The target is a DUF1579 domain-containing protein from Nocardioides.

Target sequence: MVDLTALPPGLYRGTVSGEESGDCQCRIEVRRLTEHALSLDYEAVGLDGLQHVEHTIVTSSALHVTAGEFPDVVTFRMSATGQYVADGAPFPMEIHAGWDGGSLTWAWHWAVPGEDLREKSRATTRPVR

Starting minibinder: VREEVKELLKKIAPDPEKRKKLLMKIRKDMVDNVPPEEDILDPEVLLKYIKENEAFYRKEAAQ

Backbone model:
């Protein structure tokens, strides 16, 4: 079970693979907001110029996400099996996050109507020191 | 600038499959090698990086 509140603040850089956005580079800015919360500000841009931006407030048990695709904040709650599961979303969405002390992974899983939940994108990043 | 990057990549790796793999390798290398003060998402930074390392990537694409 990952504890994202332990992420070191700072700039992370990496690459993204994905079905919808194609392969691209990304950056993530991590900032400590309180003893109990971080902000995680994500941006990715592909060779075609398409930009994807996400702003997330991270607490010990939840991710509160806004992104261009959503009109409102979506809250994802940590499940018993270790993924963050969207609470009250109009379709199934999960965020699979990992931190091993050196690499932050951030993967979206969601379902197009009529299809099973599957990984749509995966960012693999490292802190820039 | 993005069109210049696409044309340069086609020149280095004409095969679409090799070109895709090459671009991903370039992006991963940039994570390690571009100074922190430069914006890795800026297409000018990408173009500059490819040009500065073109001989290396031509070798990579030929293998």
């Amino acid at each position: 079970m990952v504890d994202l509140t332990a992420l070191p603040p700072g700039l992370y850089r990496g690459t993204v693979s994905g079905e919808e956005s194609g392969d691209c580079q990304c950056r993530i800015e991590v900032r400590r907001l309180t003893e109990h919360a971080l902000s995680l500000d994500y941006e990715a841009v592909g060779l075609d110029g398409l930009q994807h931006v996400e702003h997330t407030i991270v607490t010990s048990s939840a991710l509160h996400v806004t992104a261009g695709e959503f009109p409102d904040v979506v809250t994802f709650r940590m499940s018993a099996t270790g993924q963050y599961v969207a609470d009250g979303a109009p379709f199934p969405m999960e965020i699979h996050a990992g931190w091993d002390g050196g690499s932050l992974t951030w993967a979206w899983h969601w379902a197009v109507p009529g299809e099973d939940l599957r990984e749509k994108s995966r960012a693999t990043t490292r802190p820039v020191r | 600038v993005r069109e210049e990057v696409k044309e340069l990549l086609k020149k280095i790796a004409p095969d679409p499959e090799k070109r895709k793999k090459l671009l991903m390798k370039i992006r991963k290398d940039m994570v390690d090698n571009v100074p922190p003060e430069e914006d890795i998402l800026d297409p000018e930074v990408l173009l500059k990086y490819i040009k500065e390392n073109e001989a290396f990537y031509r070798k990579e694409a030929a293998q």

All structures and binding effects here were computed rather than measured, so they may be mistaken.

## Variant 1

With R2K, M30Q and D39K in the starting design, the first parent, predicted affinity fell sharply. In the parent, R2 in helix 1 lay against target G49, M30 in helix 2 grazed the target, and loop residue D39 formed a salt bridge with target R27. The variant could not be placed reliably. A lysine facing that arginine is a plausible culprit, though the mutations were not separated.

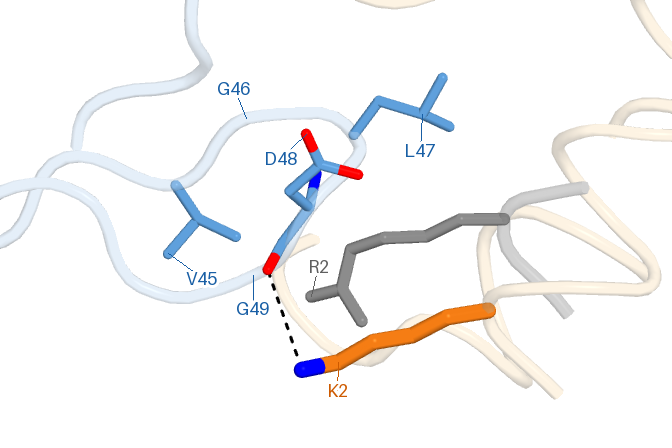
R2K near target V45, L47 and G49, with the old side chain gray, the new one orange and target residues blue. Only one of the repeated predictions is pictured each time, with dashes for its possible hydrogen bonds; the discussion ignores those that don't recur across predictions.

## Variant 2

M24W and V34Q made predicted binding much weaker. M24 in helix 2 had rested on target T15 and D23, while the backbone of loop residue V34 hydrogen-bonded to target R13. No trustworthy complex emerged, so crowding by the tryptophan is only a guess.

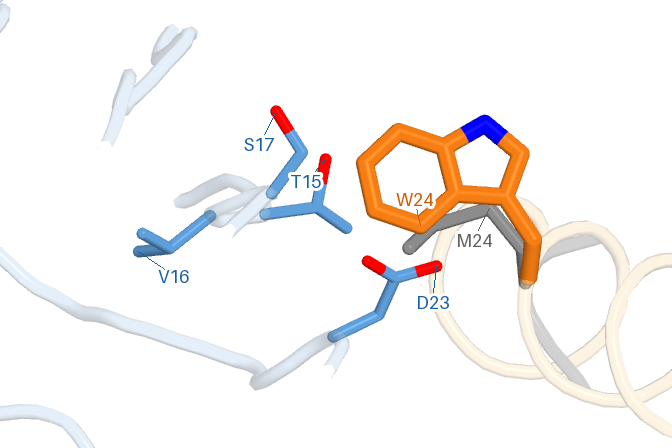
M24W with target T15, V16, S17 and D23.

## Variant 3

Pairing D32W with L41Y brought a large fall in predicted affinity. D32 in helix 2 had made a salt bridge with target R126, and loop residue L41 had nestled among target strand residues Q25, C26, R27, E43 and V45. The new binding mode was uncertain, but tryptophan cannot keep the charge pair, and tyrosine may be too bulky for the leucine's site.

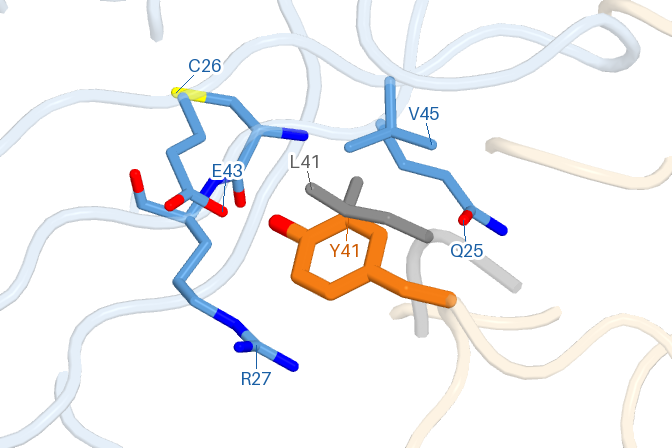
L41Y with target Q25, C26, R27, E43 and V45.

## Variant 4

The binder mutations R27Y and E38L made predicted binding much stronger. The helix 2 arginine had packed against target C24 and Q25, with a backbone hydrogen bond to Q25. Tyrosine gave up that bond but extended the packing to target D23. Helix 1 also adjusted: R2 bonded to the backbone of target G46, K6 paired with target D48, and L9 replaced V5 against target L47.

Loop position 38 only brushed target R13 before and after, so an aromatic ring covering the strand seems the likelier cause, although neither mutation was tested alone. This variant became the parent.

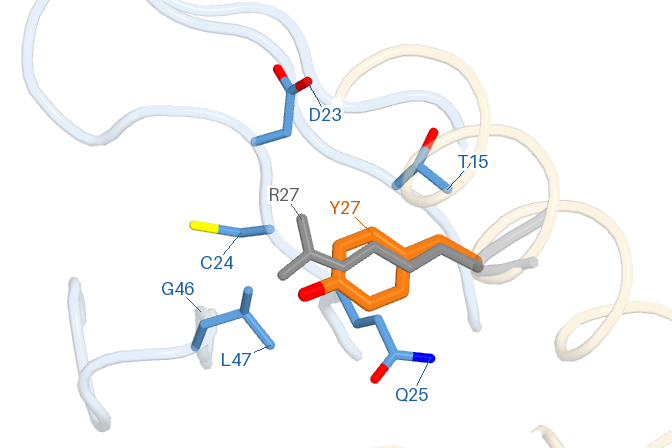
Binder R27Y with target T15, D23, C24, Q25, G46 and L47.

## Variant 5

M24Y with V31Y, both in helix 2, lowered predicted affinity steeply. Y24 kept the methionine's contact with target D23 but lost T15 and S17. Y31 preserved the valine's contacts with target R13 and G14, and added packing and a hydrogen bond at target R126. Perhaps the loss at position 24 outweighed those gains, or the rigid rings fitted poorly.

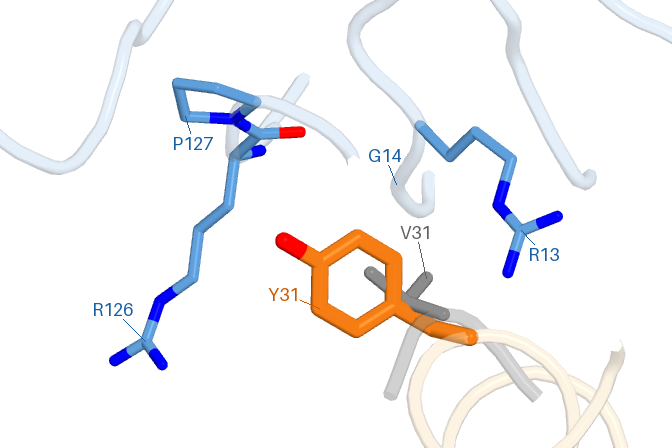
V31Y with target R13, G14, R126 and P127.

## Variant 6

Under D32S, L38W and L41Q, predicted binding was weaker. Serine lost the salt bridge to target R126, and W38 remained at the margin of target R13. Q41 hydrogen-bonded to the backbone of target Q25 and E43, but its packing shrank to R27 and V45. The polar bonds apparently did not repay the lost charge pair and nonpolar cover.

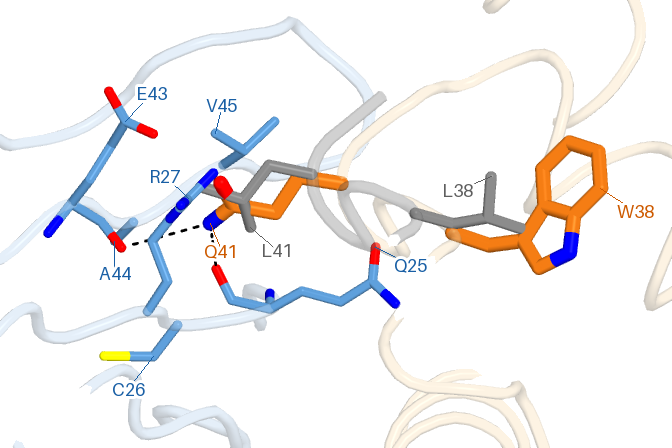
L41Q and L38W with target Q25, R27, E43 and V45.

## Variant 7

K6F, M24T and V31D together sent predicted affinity far down. F6 still lay on target L47 but could not pair with D48. T24 traded the methionine's broad packing for a hydrogen bond to target D23. D31 kept its backbone bond to target R13 while no longer packing against it. Any of these losses could have contributed.

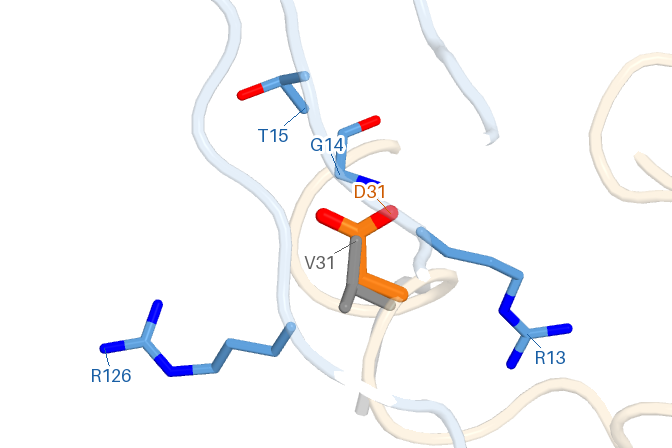
V31D with target R13, G14, T15 and R126.

## Variant 8

Combining Y27Q and V31D gave much weaker predicted binding. Y27 had covered target D23 to Q25, and V31 had sat on target R13 and G14. No dependable placement was found, possibly because polar replacements stripped helix 2 of the surface it laid across these strands.

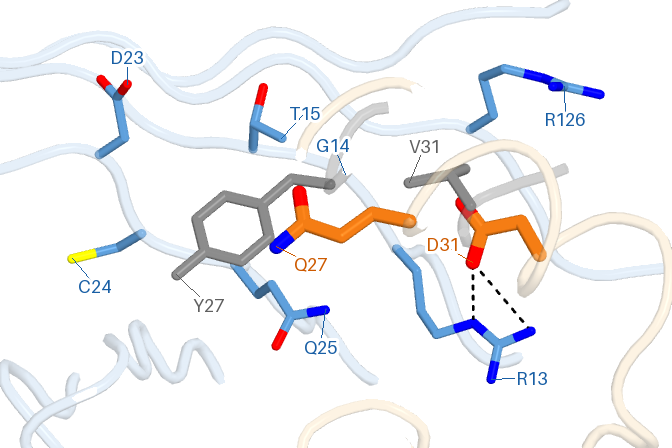
Y27Q and V31D with target R13, G14, D23, C24 and Q25.

## Variant 9

With N33K, P36L and E37D, predicted affinity rose. Position 33 in helix 2 and position 37 in the loop made no lasting target contact in either form. Leucine at loop position 36 kept the proline's contact with target V128 and also reached R129. Nearby, V31 gained packing on target R126 and V34 on target R13, while R2 lost its bond to target G46 and V5 replaced L9 on target L47.

The longer side chain and freer backbone at 36 may have let the loop settle, though the other mutations could have helped indirectly. All three passed into the new parent.

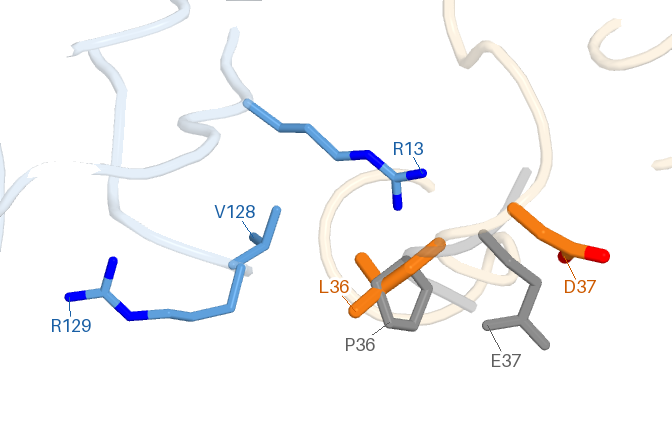
P36L and E37D with target R13, V128 and R129.

## Variant 10

I40A and L46Q weakened predicted binding greatly. Loop residue I40 had packed against target R13 and made a backbone hydrogen bond to target Q25, whereas alanine hardly reached either. Q46 in helix 3 turned a glancing contact with Q25 into a hydrogen bond, seemingly too little to offset a loosened loop.

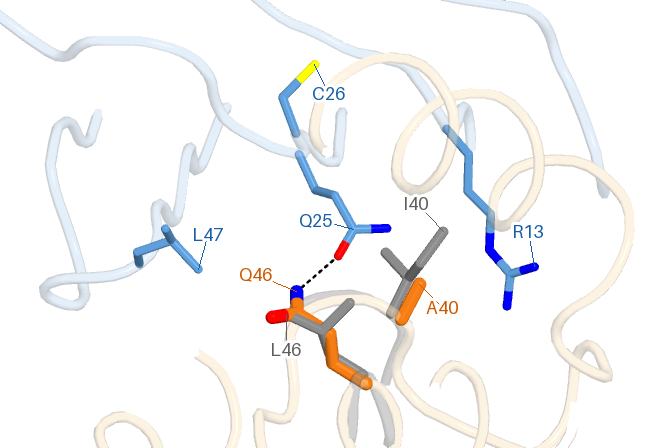
I40A and L46Q with target R13, Q25, C26 and L47.

## Variant 11

After R2Y, M30Q and L36E, predicted affinity fell. Y2 added packing on target V45, Q30 exchanged packing on target Q25 for hydrogen bonds to Q25 and R13, and E36 formed a salt bridge with target R129 but left V128. The loop also lost V34's packing on target R13 and I40's bond to target Q25. Exposed polar interactions compete with water and may have been worth less than what they displaced.

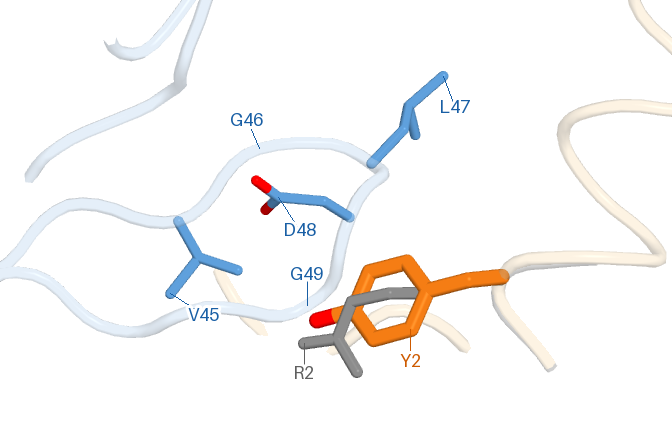
R2Y with target V45, L47 and G49.

## Variant 12

R2Y alongside L41P left predicted binding far weaker. Y2 touched target L47 and G49 just as arginine had, but P41 lost target C26 and E43. The backbone bonds from V31 to target R13 and from I40 to target Q25 also disappeared. Proline probably underfilled the site and distorted the loop.

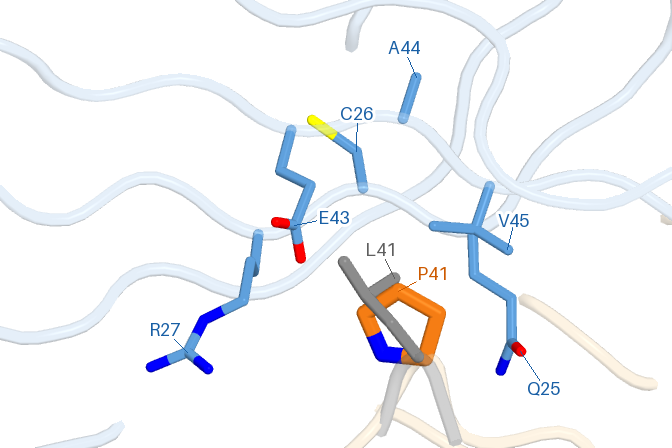
L41P with target Q25, C26, R27, E43 and V45.

## Variant 13

For L36M with D39A, the fall in predicted affinity was large. M36 held target V128 but not R129, and A39 gave up the salt bridge to target R27. Binder V34 and L38 also lost interactions with target R13. As in variant 1, removing the aspartate accompanied a heavy loss, suggesting that it helps anchor the loop.

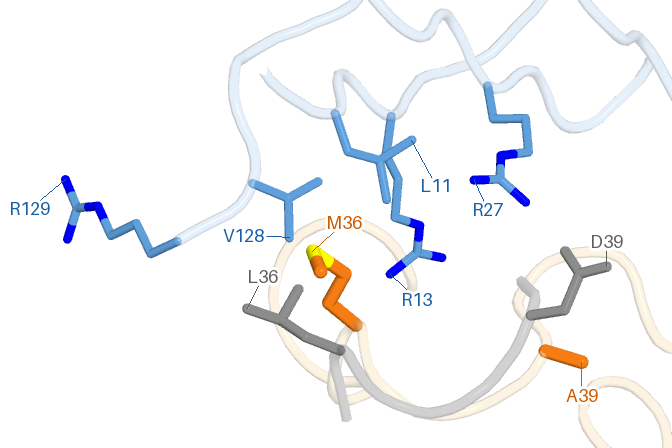
L36M and D39A with target R13, R27, V128 and R129.

## Variant 14

V5I, I40P and L41M left predicted affinity essentially unchanged. I5 in helix 1 eased off target L47, while P40 retained the isoleucine's interactions with target R13 and Q25. M41 covered the leucine's whole site plus target A44, as suits a flexible nonpolar chain. V31's backbone bond to target R13 vanished, so that bond may be dispensable. The parent was retained.

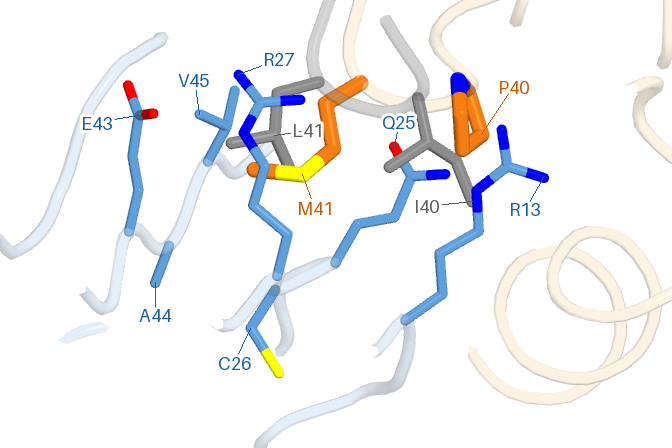
L41M and I40P with target R13, Q25, R27, A44 and V45.

## Variant 15

Predicted binding was much weaker with D39Y and L41E. Y39 replaced the salt bridge to target R27 with a hydrogen bond to target E43, and E41 kept only target V45 from the leucine's site. A carboxylate is probably ill suited to a packing position beside the acidic E43.

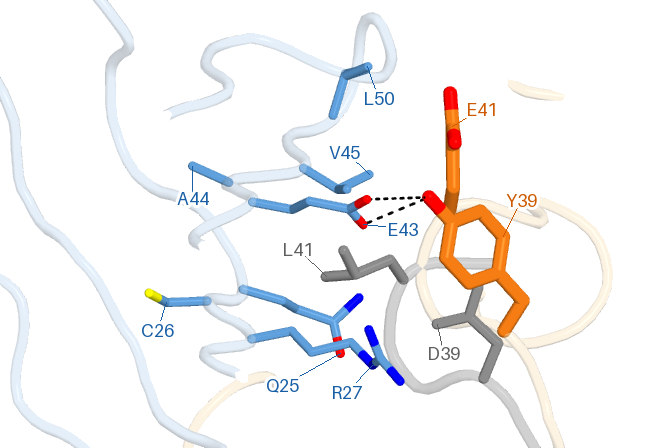
L41E and D39Y with target Q25, R27, E43 and V45.

## Variant 16

L23W, M24L and V31E, all in helix 2, cut predicted affinity severely. L23 had touched target L47, M24 target T15 and D23, and V31 target R13, G14 and R126. Without a credible model of the complex the cause is unclear, although every variant that replaced M24 or V31 fared badly.

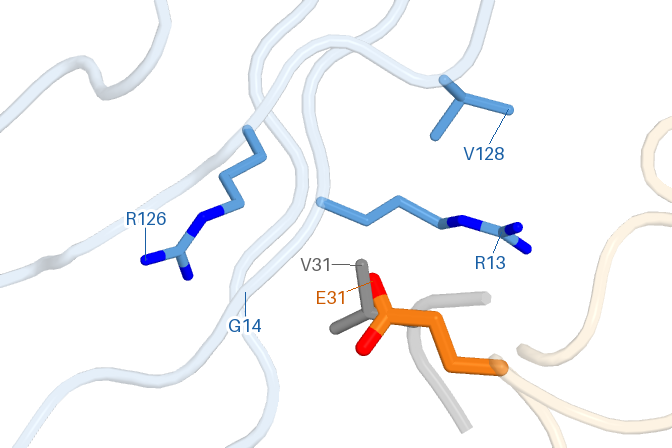
V31E with target R13, G14, R126 and V128.

## Variant 17

With V5S and M30Y, predicted affinity dropped sharply. Serine scarcely reached target L47, where valine had packed, and Y30 lay on target Q25 as methionine had. Neighbouring V31, however, lost its hold on target R13 and R126. The ring may have shifted helix 2, or the serine may have loosened helix 1.

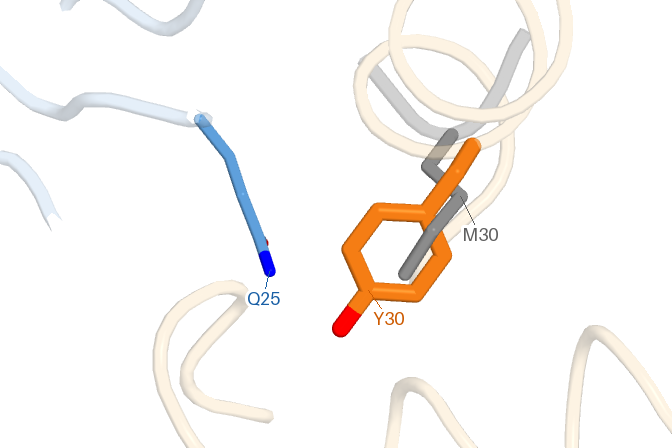
M30Y with target Q25.

## What the predictions favor

The best design was variant 9, carrying R27Y, N33K, P36L, E37D and E38L. Its interface was confidently modelled, and its predicted binding was much stronger than that of the starting design.

Final sequence: VREEVKELLKKIAPDPEKRKKLLMKIYKDMVDKVPLDLDILDPEVLLKYIKENEAFYRKEAAQ

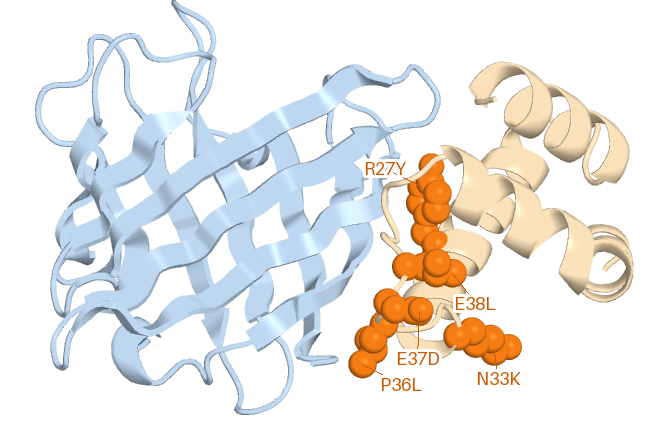
The final complex, with the target pale blue, the binder pale orange and side chains changed from the start as orange spheres.

Because mutations always came in groups, preferences at single positions are inferences. The predictions favor a helix 2 that covers the target strands, with tyrosine at 27 over target D23 to Q25, flexible methionines at 24 and 30, and compact valine at 31 against target R13 and G14. In the loop they favor nonpolar residues: leucine at 36 against target V128 and R129, isoleucine or proline at 40, and leucine or methionine at 41 across target Q25 to R27, E43 and V45.

Around this packing, they favor keeping binder D32, D39 and K6 paired with target R126, R27 and D48 respectively, and nonpolar cover on target L47. They disfavor bulky aromatics at 24 or 31, acids at 31, alanine at 40, and polar, aromatic or proline residues at 41. Trading established packing or salt bridges for new hydrogen bonds repeatedly went with weaker predicted binding.